# Fitting a nanobody to a Bacillota peptidase A2 domain

How does a binder grip a surface where hydrophobic side chains lie among charged ones and exposed backbone groups? It has to cover the greasy parts without leaving polar atoms stripped of water and short of partners. That is the problem posed by a patch of loop and strand on the target, a peptidase A2 domain-containing protein from Bacillota.

Target sequence: MNLKLKYGLPFTTVVLTHKGKSLSFDNFLIDTGSASTIIAAEIAVELGLGPEPLDVIRKIRGVGGTEYVYEKHISKIQLGTKKLTQFKIQIGDMDYGFEIDGILGMDYLMKSKVVIDLENMILV

Starting nanobody: QLQLVESGGGLVQAGGSLRLSCTASGSTDSMGWFRQGPGKEREFVAYIDFIFSEIYYADSVKGRFTISRDNAKNTLYLQMNSLKSEDTAVYYCAAQDADVDDKHVWGKGTRVTVSS

Predicted starting complex, target first:
């Protein structure tokens, strides 16, 4: 699995599947500073992950203040051959000042047992 | 822990109206109503998401029921008009705490009986 450096940050391709619909997204940031995996609301709507009654709303604190996300369980999230099913994912606005599809946080990275190799710019 | 207290249930004739109230002990991010009729499973009635400004109704109550809130009183209302015998149920309030967002909290319910 290859990492691509954009804006000095490591990006990779992730395949998201929900209820039989699979889409590939190239602008996923690897972020060990995030506890949670978050996807852009626009991507969630394409996959049928819009908000519903009783969806959990979470408050996420950032440098500029408080942001809100809602949570869903996505059918599958894939990083190369590393697949997690029924994965709890957060959905919200991504205000990073550049194009971003989502963030792979520590929850995914630890469960998928990836090794981040910054010397060779790969995920193992 | 967030606590929810429902009120306003009672006996009403078919075609009549009733207003349910649910008072929360603290701030909430979302609130709504569910009901369980005799011999039936609990079903969705109406819900408000205060953060994303979404309002939801079950098809069976659209046009007859209106959900609203008084933010100053932390109180959710369900205005039930044109009541039918199939609306007979225990009505439960559910909410998500604004400060503790792991799960929803449920009230003990208020009984509505619609007589013919």
């Amino acid at each position: 699995m290859n990492l691509k450096l954009k804006y000095g940050l490591p990006f990779t391709t992730v395949v998201l599947t929900h209820k039989g619909k699979s889409l590939s997204f190239d602008n996923f940031l690897i972020d060990t500073g995030s506890a949670s995996t978050i996807i852009a609301a626009e991507i969630a709507v394409e996959l049928g992950l819009g908000p519903e009654p009783l969806d959990v709303i979470r408050k996420i604190r950032g440098v500029g203040g408080t942001e809100y996300v809602y949570e869903k369980h996505i059918s599958k999230i894939q990083l190369g051959t590393k697949k997690l099913t029924q994965f709890k994912i957060q959905i919200g606005d991504m205000d990073y000042g550049f194009e971003i599809d989502g963030i792979l946080g520590m929850d995914y990275l630890m469960k998928s047992k990836v090794v981040i190799d910054l010397e060779n710019m790969i995920l193992v | 822990q967030l606590q929810l207290v429902e009120s306003g249930g009672g006996l009403v004739q078919a075609g009549g109206s009733l207003r349910l109230s649910c008072t929360a002990s603290g701030s909430t991010d979302s609130m709504g109503w569910f009901r369980q009729g005799p011999g039936k499973e609990r079903e969705f009635v109406a819900y408000i998401d205060f953060i994303f400004s979404e309002i939801y109704y079950a098809d069976s109550v659209k046009g007859r029921f209106t959900i609203s809130r008084d933010n100053a009183k932390n109180t959710l209302y369900l205005q039930m008009n044109s009541l039918k015998s199939e609306d007979t149920a225990v009505y439960y309030c559910a909410a998500q705490d604004a400060d503790v967002d792991d799960k929803h909290v449920w009230g003990k319910g208020t009984r509505v009986t619609v007589s013919s």

All structures and binding effects here are predicted by a model, and none is measured. Residues are numbered sequentially along each chain, without an antibody numbering scheme. The site comprises the target's Pro51 to Val56 loop and its strand segments Ile57 to Lys59 and Tyr68 to Tyr70. Each mutant is made from, and compared with, the best design so far, called the reference.

## 1. p.Gln96Arg

Binder Gln96, in CDR3, rests against target Ile57 and hydrogen-bonds to its backbone. Does p.Gln96Arg leave affinity intact?

No, predicted affinity drops, and the starting design remains the reference. The mutant cannot be placed reliably on the target. A long, charged arginine may be unable to reproduce the amide's backbone hydrogen bond.

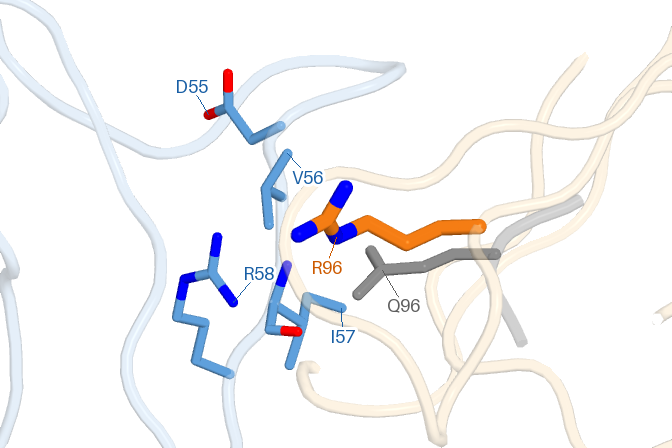
The p.Gln96Arg mutant overlaid on the reference pose, with the old side chain gray, the new one orange and target Asp55 to Arg58 blue. Throughout, dashed lines are the polar contacts of just the one model drawn; the description keeps to bonds found in a majority of the models.

## 2. p.His104Tyr

Binder His104, late in CDR3, touches target Leu54. Sort p.His104Tyr into one of three bins: stronger binder, weaker binder or no change.

Weaker binder, by prediction, so the mutation is dropped. No dependable complex emerges, but the larger phenol ring might fit poorly beside the leucine.

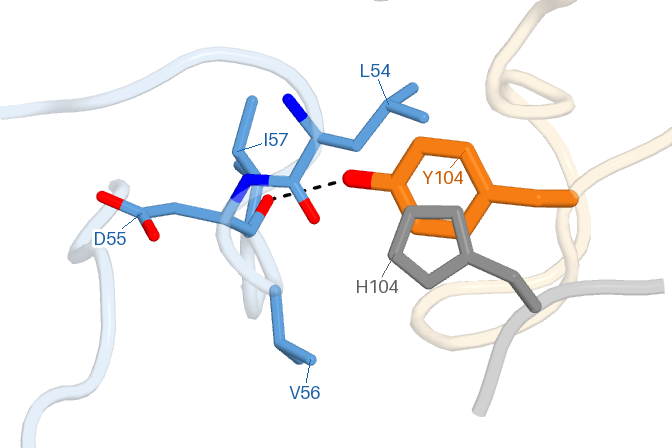
Binder p.His104Tyr with target Leu54 to Ile57.

## 3. p.Phe52Tyr

Binder Phe52, in CDR2, lies across target Ile57, Tyr68, Val69 and Tyr70. Is the p.Phe52Tyr mutant expected to keep, gain or lose binding?

It is expected to lose binding, and phenylalanine stays. The mutant's pose is uncertain. Since only a hydroxyl is added, the cost may come from burying that group without a partner.

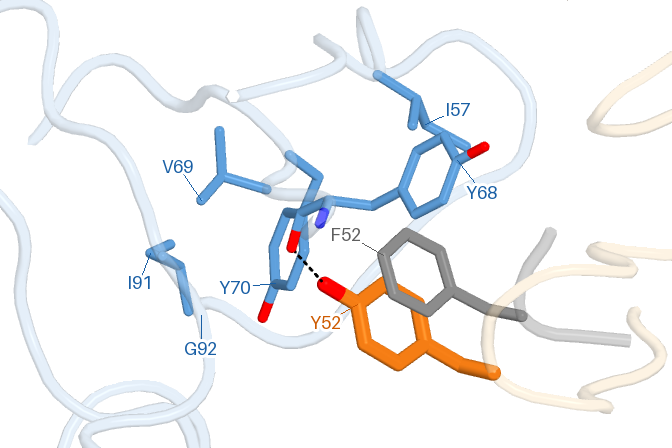
Binder p.Phe52Tyr with target Ile57, Tyr68 to Tyr70, Ile91 and Gly92.

## 4. p.His104Ala

The mutation p.His104Ala removes the binder imidazole that meets target Leu54. State whether this is favourable or unfavourable for binding.

Unfavourable in the model, so the reference stands. There is no trustworthy arrangement to inspect, though a methyl group is plausibly too short to cover the leucine.

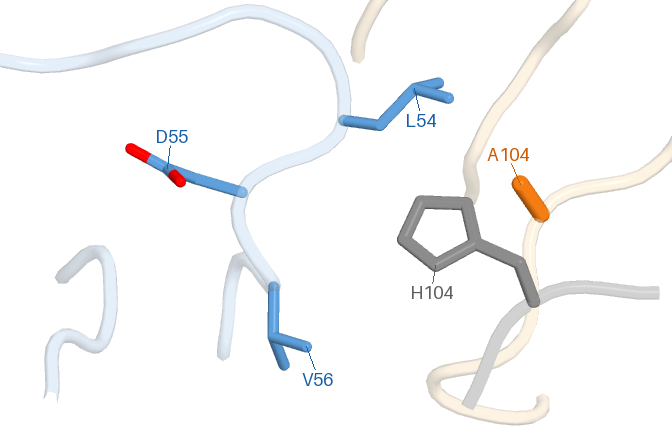
Binder p.His104Ala with target Leu54, Asp55 and Val56.

## 5. p.Glu54Ile

Binder Glu54, in CDR2, makes no consistent contact with the target. Explain what p.Glu54Ile does to binding.

It greatly enhances predicted binding, and this mutant becomes the reference. The new isoleucine settles against target Pro51. A branched hydrocarbon probably suits the nonpolar proline ring better than a carboxylate, which is costly to take out of water.

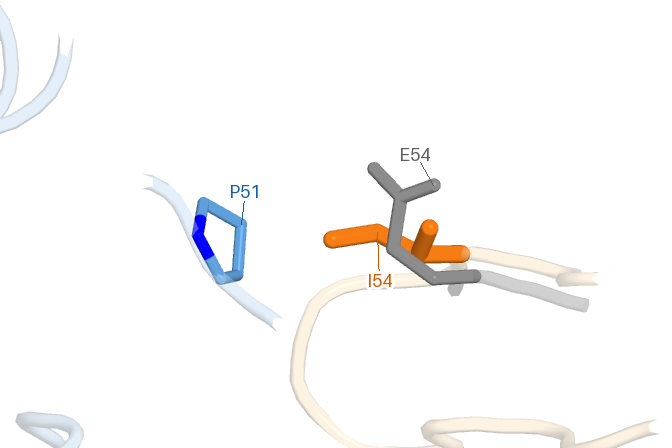
Binder p.Glu54Ile with target Pro51.

## 6. p.His104Phe

In the new reference, binder His104 still leans on target Leu54. Is the p.His104Phe mutant predicted to bind more strongly?

No, it is predicted to bind more weakly and is set aside. The phenyl ring reaches target Val56 as well as Leu54, but binder Asp102 now lies near target Glu71. Repulsion between these carboxylates may outweigh the added packing.

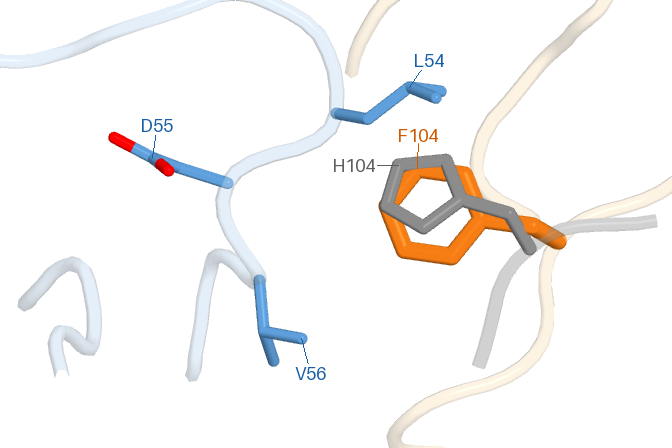
Binder p.His104Phe with target Leu54, Asp55 and Val56.

## 7. p.Asp49Gly

Binder Asp49, early in CDR2, only grazes target Ile57. Does p.Asp49Gly leave affinity intact?

No, computed affinity falls sharply, and aspartate is retained. The model finds no convincing pose, and so slight a contact does not explain the loss. Perhaps aspartate helps shape the loop carrying binder Ile51 and Phe52, which glycine would loosen.

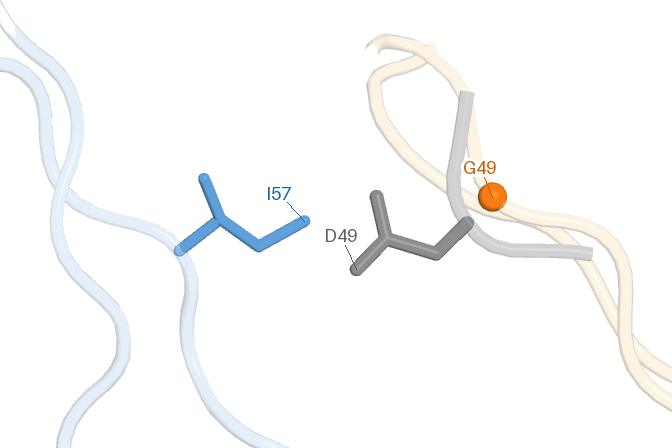
The p.Asp49Gly mutant overlaid on the reference pose, with target Ile57.

## 8. p.Tyr56Asn

Binder Tyr56, just after CDR2, lies along target Pro51, Glu52 and Pro53. Does p.Tyr56Asn belong under stronger binder, weaker binder or no change?

It gives a much weaker binder in the prediction and is not kept. Its placement is unresolved, but a small amide probably cannot replace the broad aromatic face that prolines tend to favour.

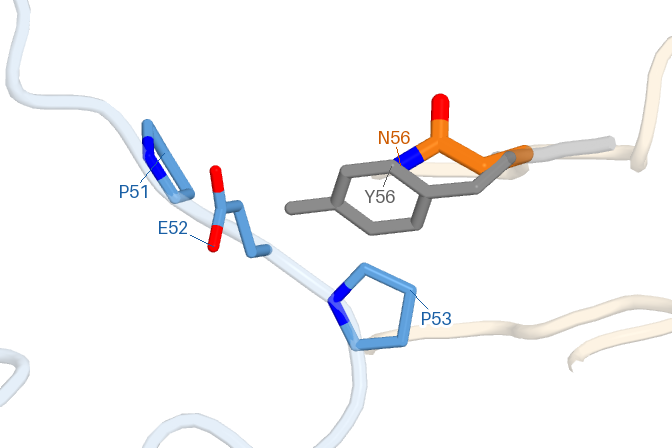
Binder p.Tyr56Asn with target Pro51, Glu52 and Pro53.

## 9. p.His104Leu

With p.His104Leu, an aliphatic side chain replaces the binder ring adjoining target Leu54. Should we expect the mutant to keep, gain or lose binding?

We should expect a large loss, which leaves the reference unchanged. The modelled complex is too uncertain to interpret. Hydrophobicity alone seems insufficient here, and histidine's flat shape or polar nitrogens may matter.

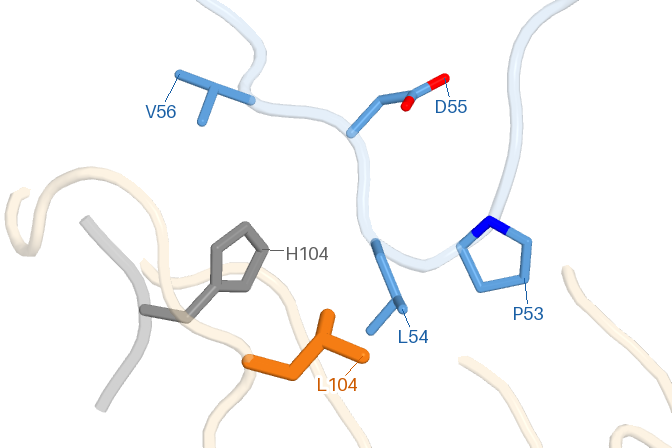
Binder p.His104Leu with target Pro53 to Val56.

## 10. p.His104Tyr

Binder His104, beside target Leu54, again becomes tyrosine, now with binder Ile54 present. State whether p.His104Tyr is favourable or unfavourable in this setting.

Strongly unfavourable for predicted binding, so histidine stays. Again no reliable pose results. With tyrosine, phenylalanine, leucine and alanine all falling short, the position appears to prefer a compact, polar ring.

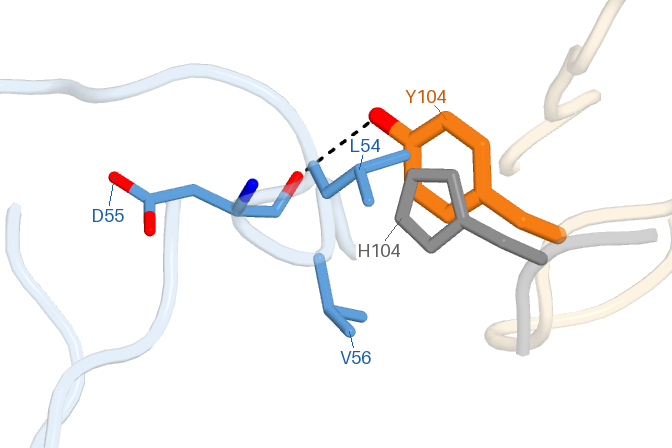
Binder p.His104Tyr with target Leu54, Asp55 and Val56.

## 11. p.Asp29Tyr

Binder Asp29, in CDR1, makes only glancing contact with target Ile57. Explain how p.Asp29Tyr affects binding.

It enhances modelled binding and joins p.Glu54Ile in the reference. The tyrosine sits against target Ile57 and Tyr68, probably covering nonpolar surface that aspartate could not. The salt bridge from binder Asp101 to target Arg58, seen in the starting design, also returns and may contribute.

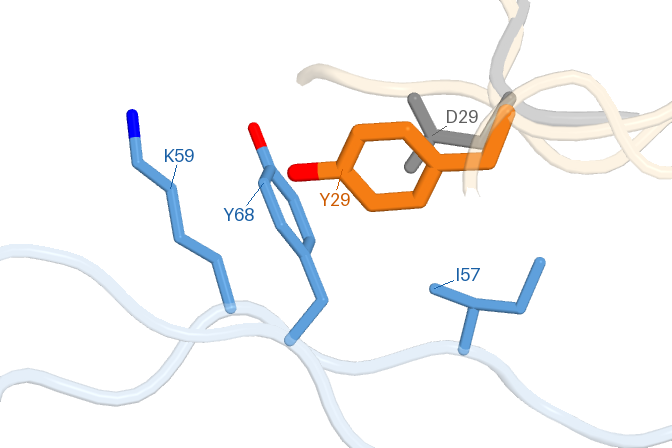
Binder p.Asp29Tyr with target Ile57, Lys59 and Tyr68.

## 12. p.Phe52Trp

Binder Phe52 still spans target Ile57 and Tyr68 to Tyr70. Is the p.Phe52Trp mutant predicted to bind more strongly?

No, predicted binding is comparable, and the reference holds. Tryptophan meets the same residues, while binder Asp101 loses its salt bridge to target Arg58. There seems to be room for a larger ring, so tyrosine's earlier penalty may reflect its hydroxyl, although that mutant had a different background.

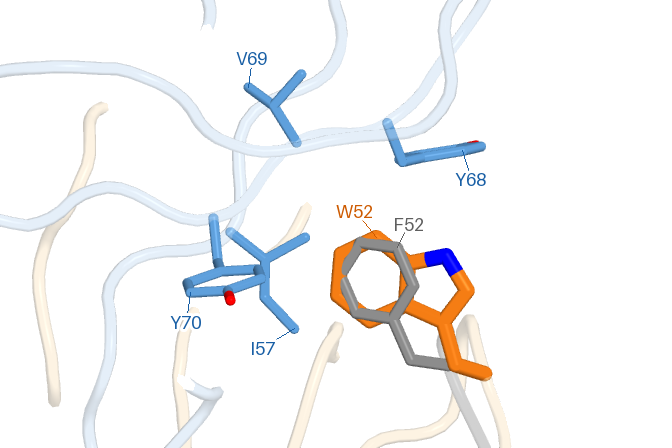
Binder p.Phe52Trp with target Ile57 and Tyr68 to Tyr70.

## 13. p.Asp102Thr

Binder Asp102, in CDR3, forms a salt bridge with target Arg58. Does p.Asp102Thr leave affinity intact?

Yes, computed affinity is about the same, and the reference keeps aspartate. Threonine gives up the charge pairing but nestles against the arginine. That contact may compensate, or the salt bridge may be worth little in competition with water.

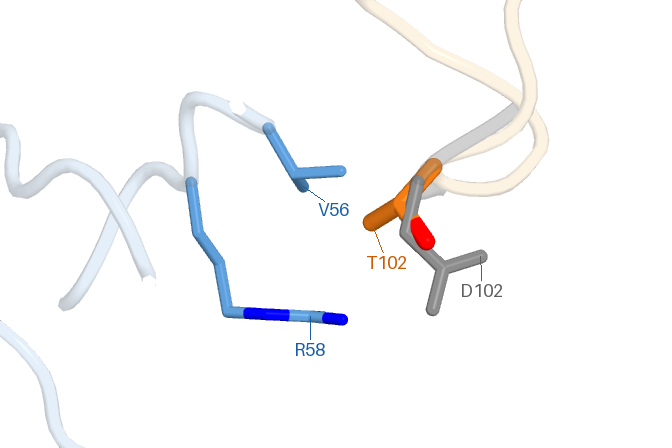
Binder p.Asp102Thr with target Val56 and Arg58.

## 14. p.Gln96Met

Binder Gln96 now contacts target Val56 and Ile57 and hydrogen-bonds to the latter's backbone. Sort p.Gln96Met as stronger binder, weaker binder or no change.

A far weaker binder is predicted, so glutamine remains. Methionine merely brushes target Asp55 and Val56, and the hydrogen bond is gone. Because the side chains are similar in length, the amide is probably what matters, which also fits the arginine result.

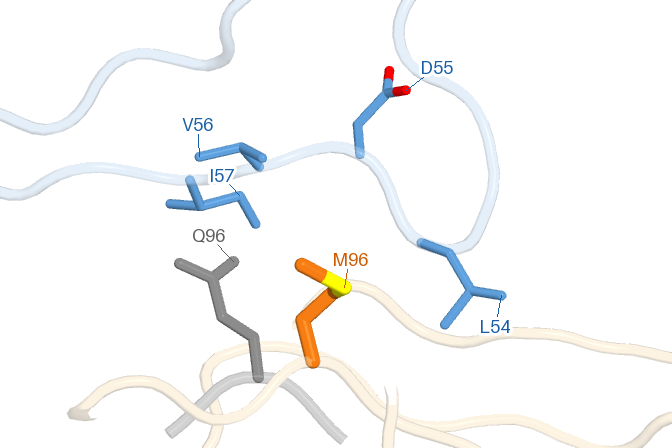
Binder p.Gln96Met with target Leu54 to Ile57.

## 15. p.Tyr47Leu

Binder Tyr47, on the strand leading into CDR2, presses against target Pro53 and Leu54. Would you expect the p.Tyr47Leu mutant to keep, gain or lose binding?

It is expected to keep binding, without displacing the reference. Leucine holds on to target Pro53 but no longer reaches Leu54. Binder Phe34, His104 and Trp106 may already cover that residue well enough.

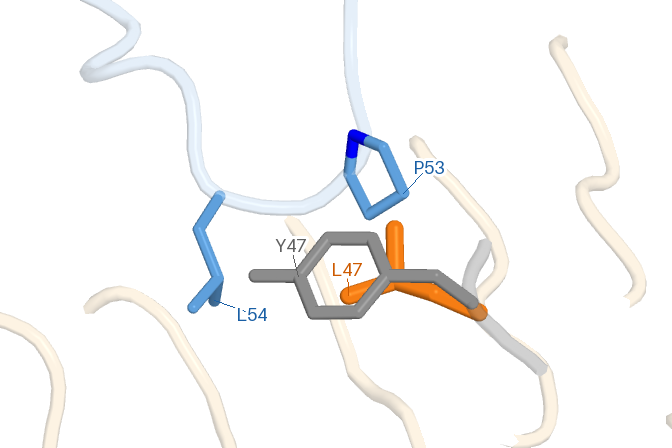
Binder p.Tyr47Leu with target Pro53 and Leu54.

## 16. p.Tyr56Arg

In this reference, binder Tyr56 covers target Pro51 to Pro53 and hydrogen-bonds to the Pro51 backbone. State whether p.Tyr56Arg is favourable or unfavourable for binding.

Highly unfavourable in the model, and the mutation is dropped. Arginine preserves the hydrogen bond and the contact with target Glu52 but loses the packing on both prolines, and binder Tyr47 slips off target Leu54. As with asparagine, the missing aromatic face is the likely cause.

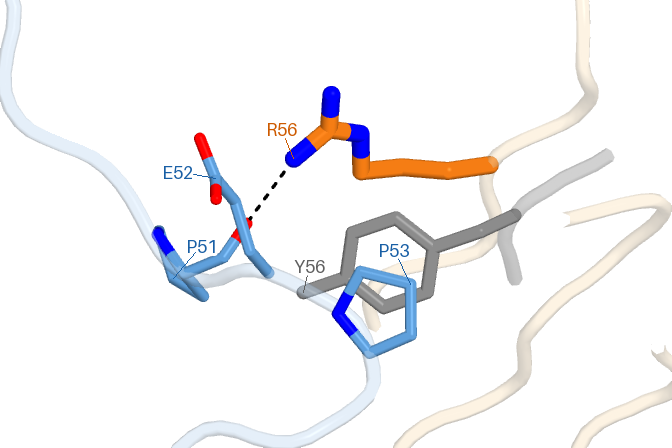
Binder p.Tyr56Arg with target Pro51, Glu52 and Pro53.

## What this target wants from a binder

The best design of the series carries p.Asp29Tyr/p.Glu54Ile, and its predicted binding ranks far above that of the start, with a confidently modelled interface.

Final sequence: QLQLVESGGGLVQAGGSLRLSCTASGSTYSMGWFRQGPGKEREFVAYIDFIFSIIYYADSVKGRFTISRDNAKNTLYLQMNSLKSEDTAVYYCAAQDADVDDKHVWGKGTRVTVSS

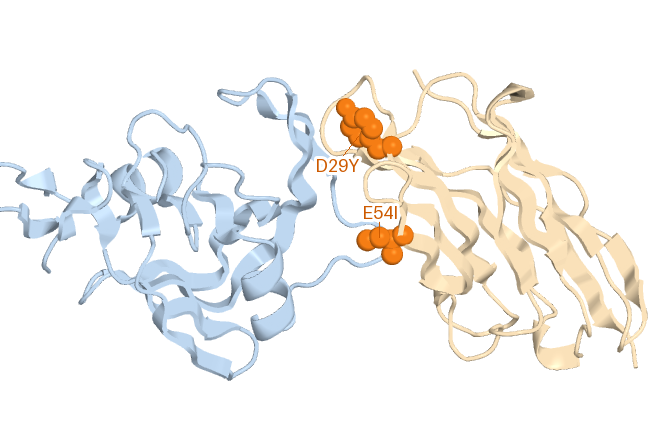
The final complex, with the target pale blue, the binder pale orange and the p.Asp29Tyr/p.Glu54Ile side chains as orange spheres.

The predictions favour nonpolar and aromatic cover along the target's loop. Binder Ile54 meets target Pro51, binder Tyr56 spans target Pro51 to Pro53, and binder Phe44 and Tyr47 also meet target Pro53, with leucine tolerated at 47. Binder Phe34, His104 and Trp106 gather around target Leu54, and histidine outranks every replacement tried at 104.

On the target's strands, Ile57 and Tyr68 are covered by binder Tyr29, Ile51 and Phe52, with tryptophan serving about as well at 52. Among the polar contacts, the predictions strongly favour binder Gln96, whose amide pairs with the target Ile57 backbone. The salt bridges from binder Asp101 and Asp102 to target Arg58 look individually less important.

The changes to avoid, by these predictions, are a return to acidic side chains at binder positions 29 and 54, tyrosine at 52, loss of the ring at 56 and loss of the amide at 96. Glycine at 49 is also disfavoured, even though the aspartate it replaces hardly reaches the target.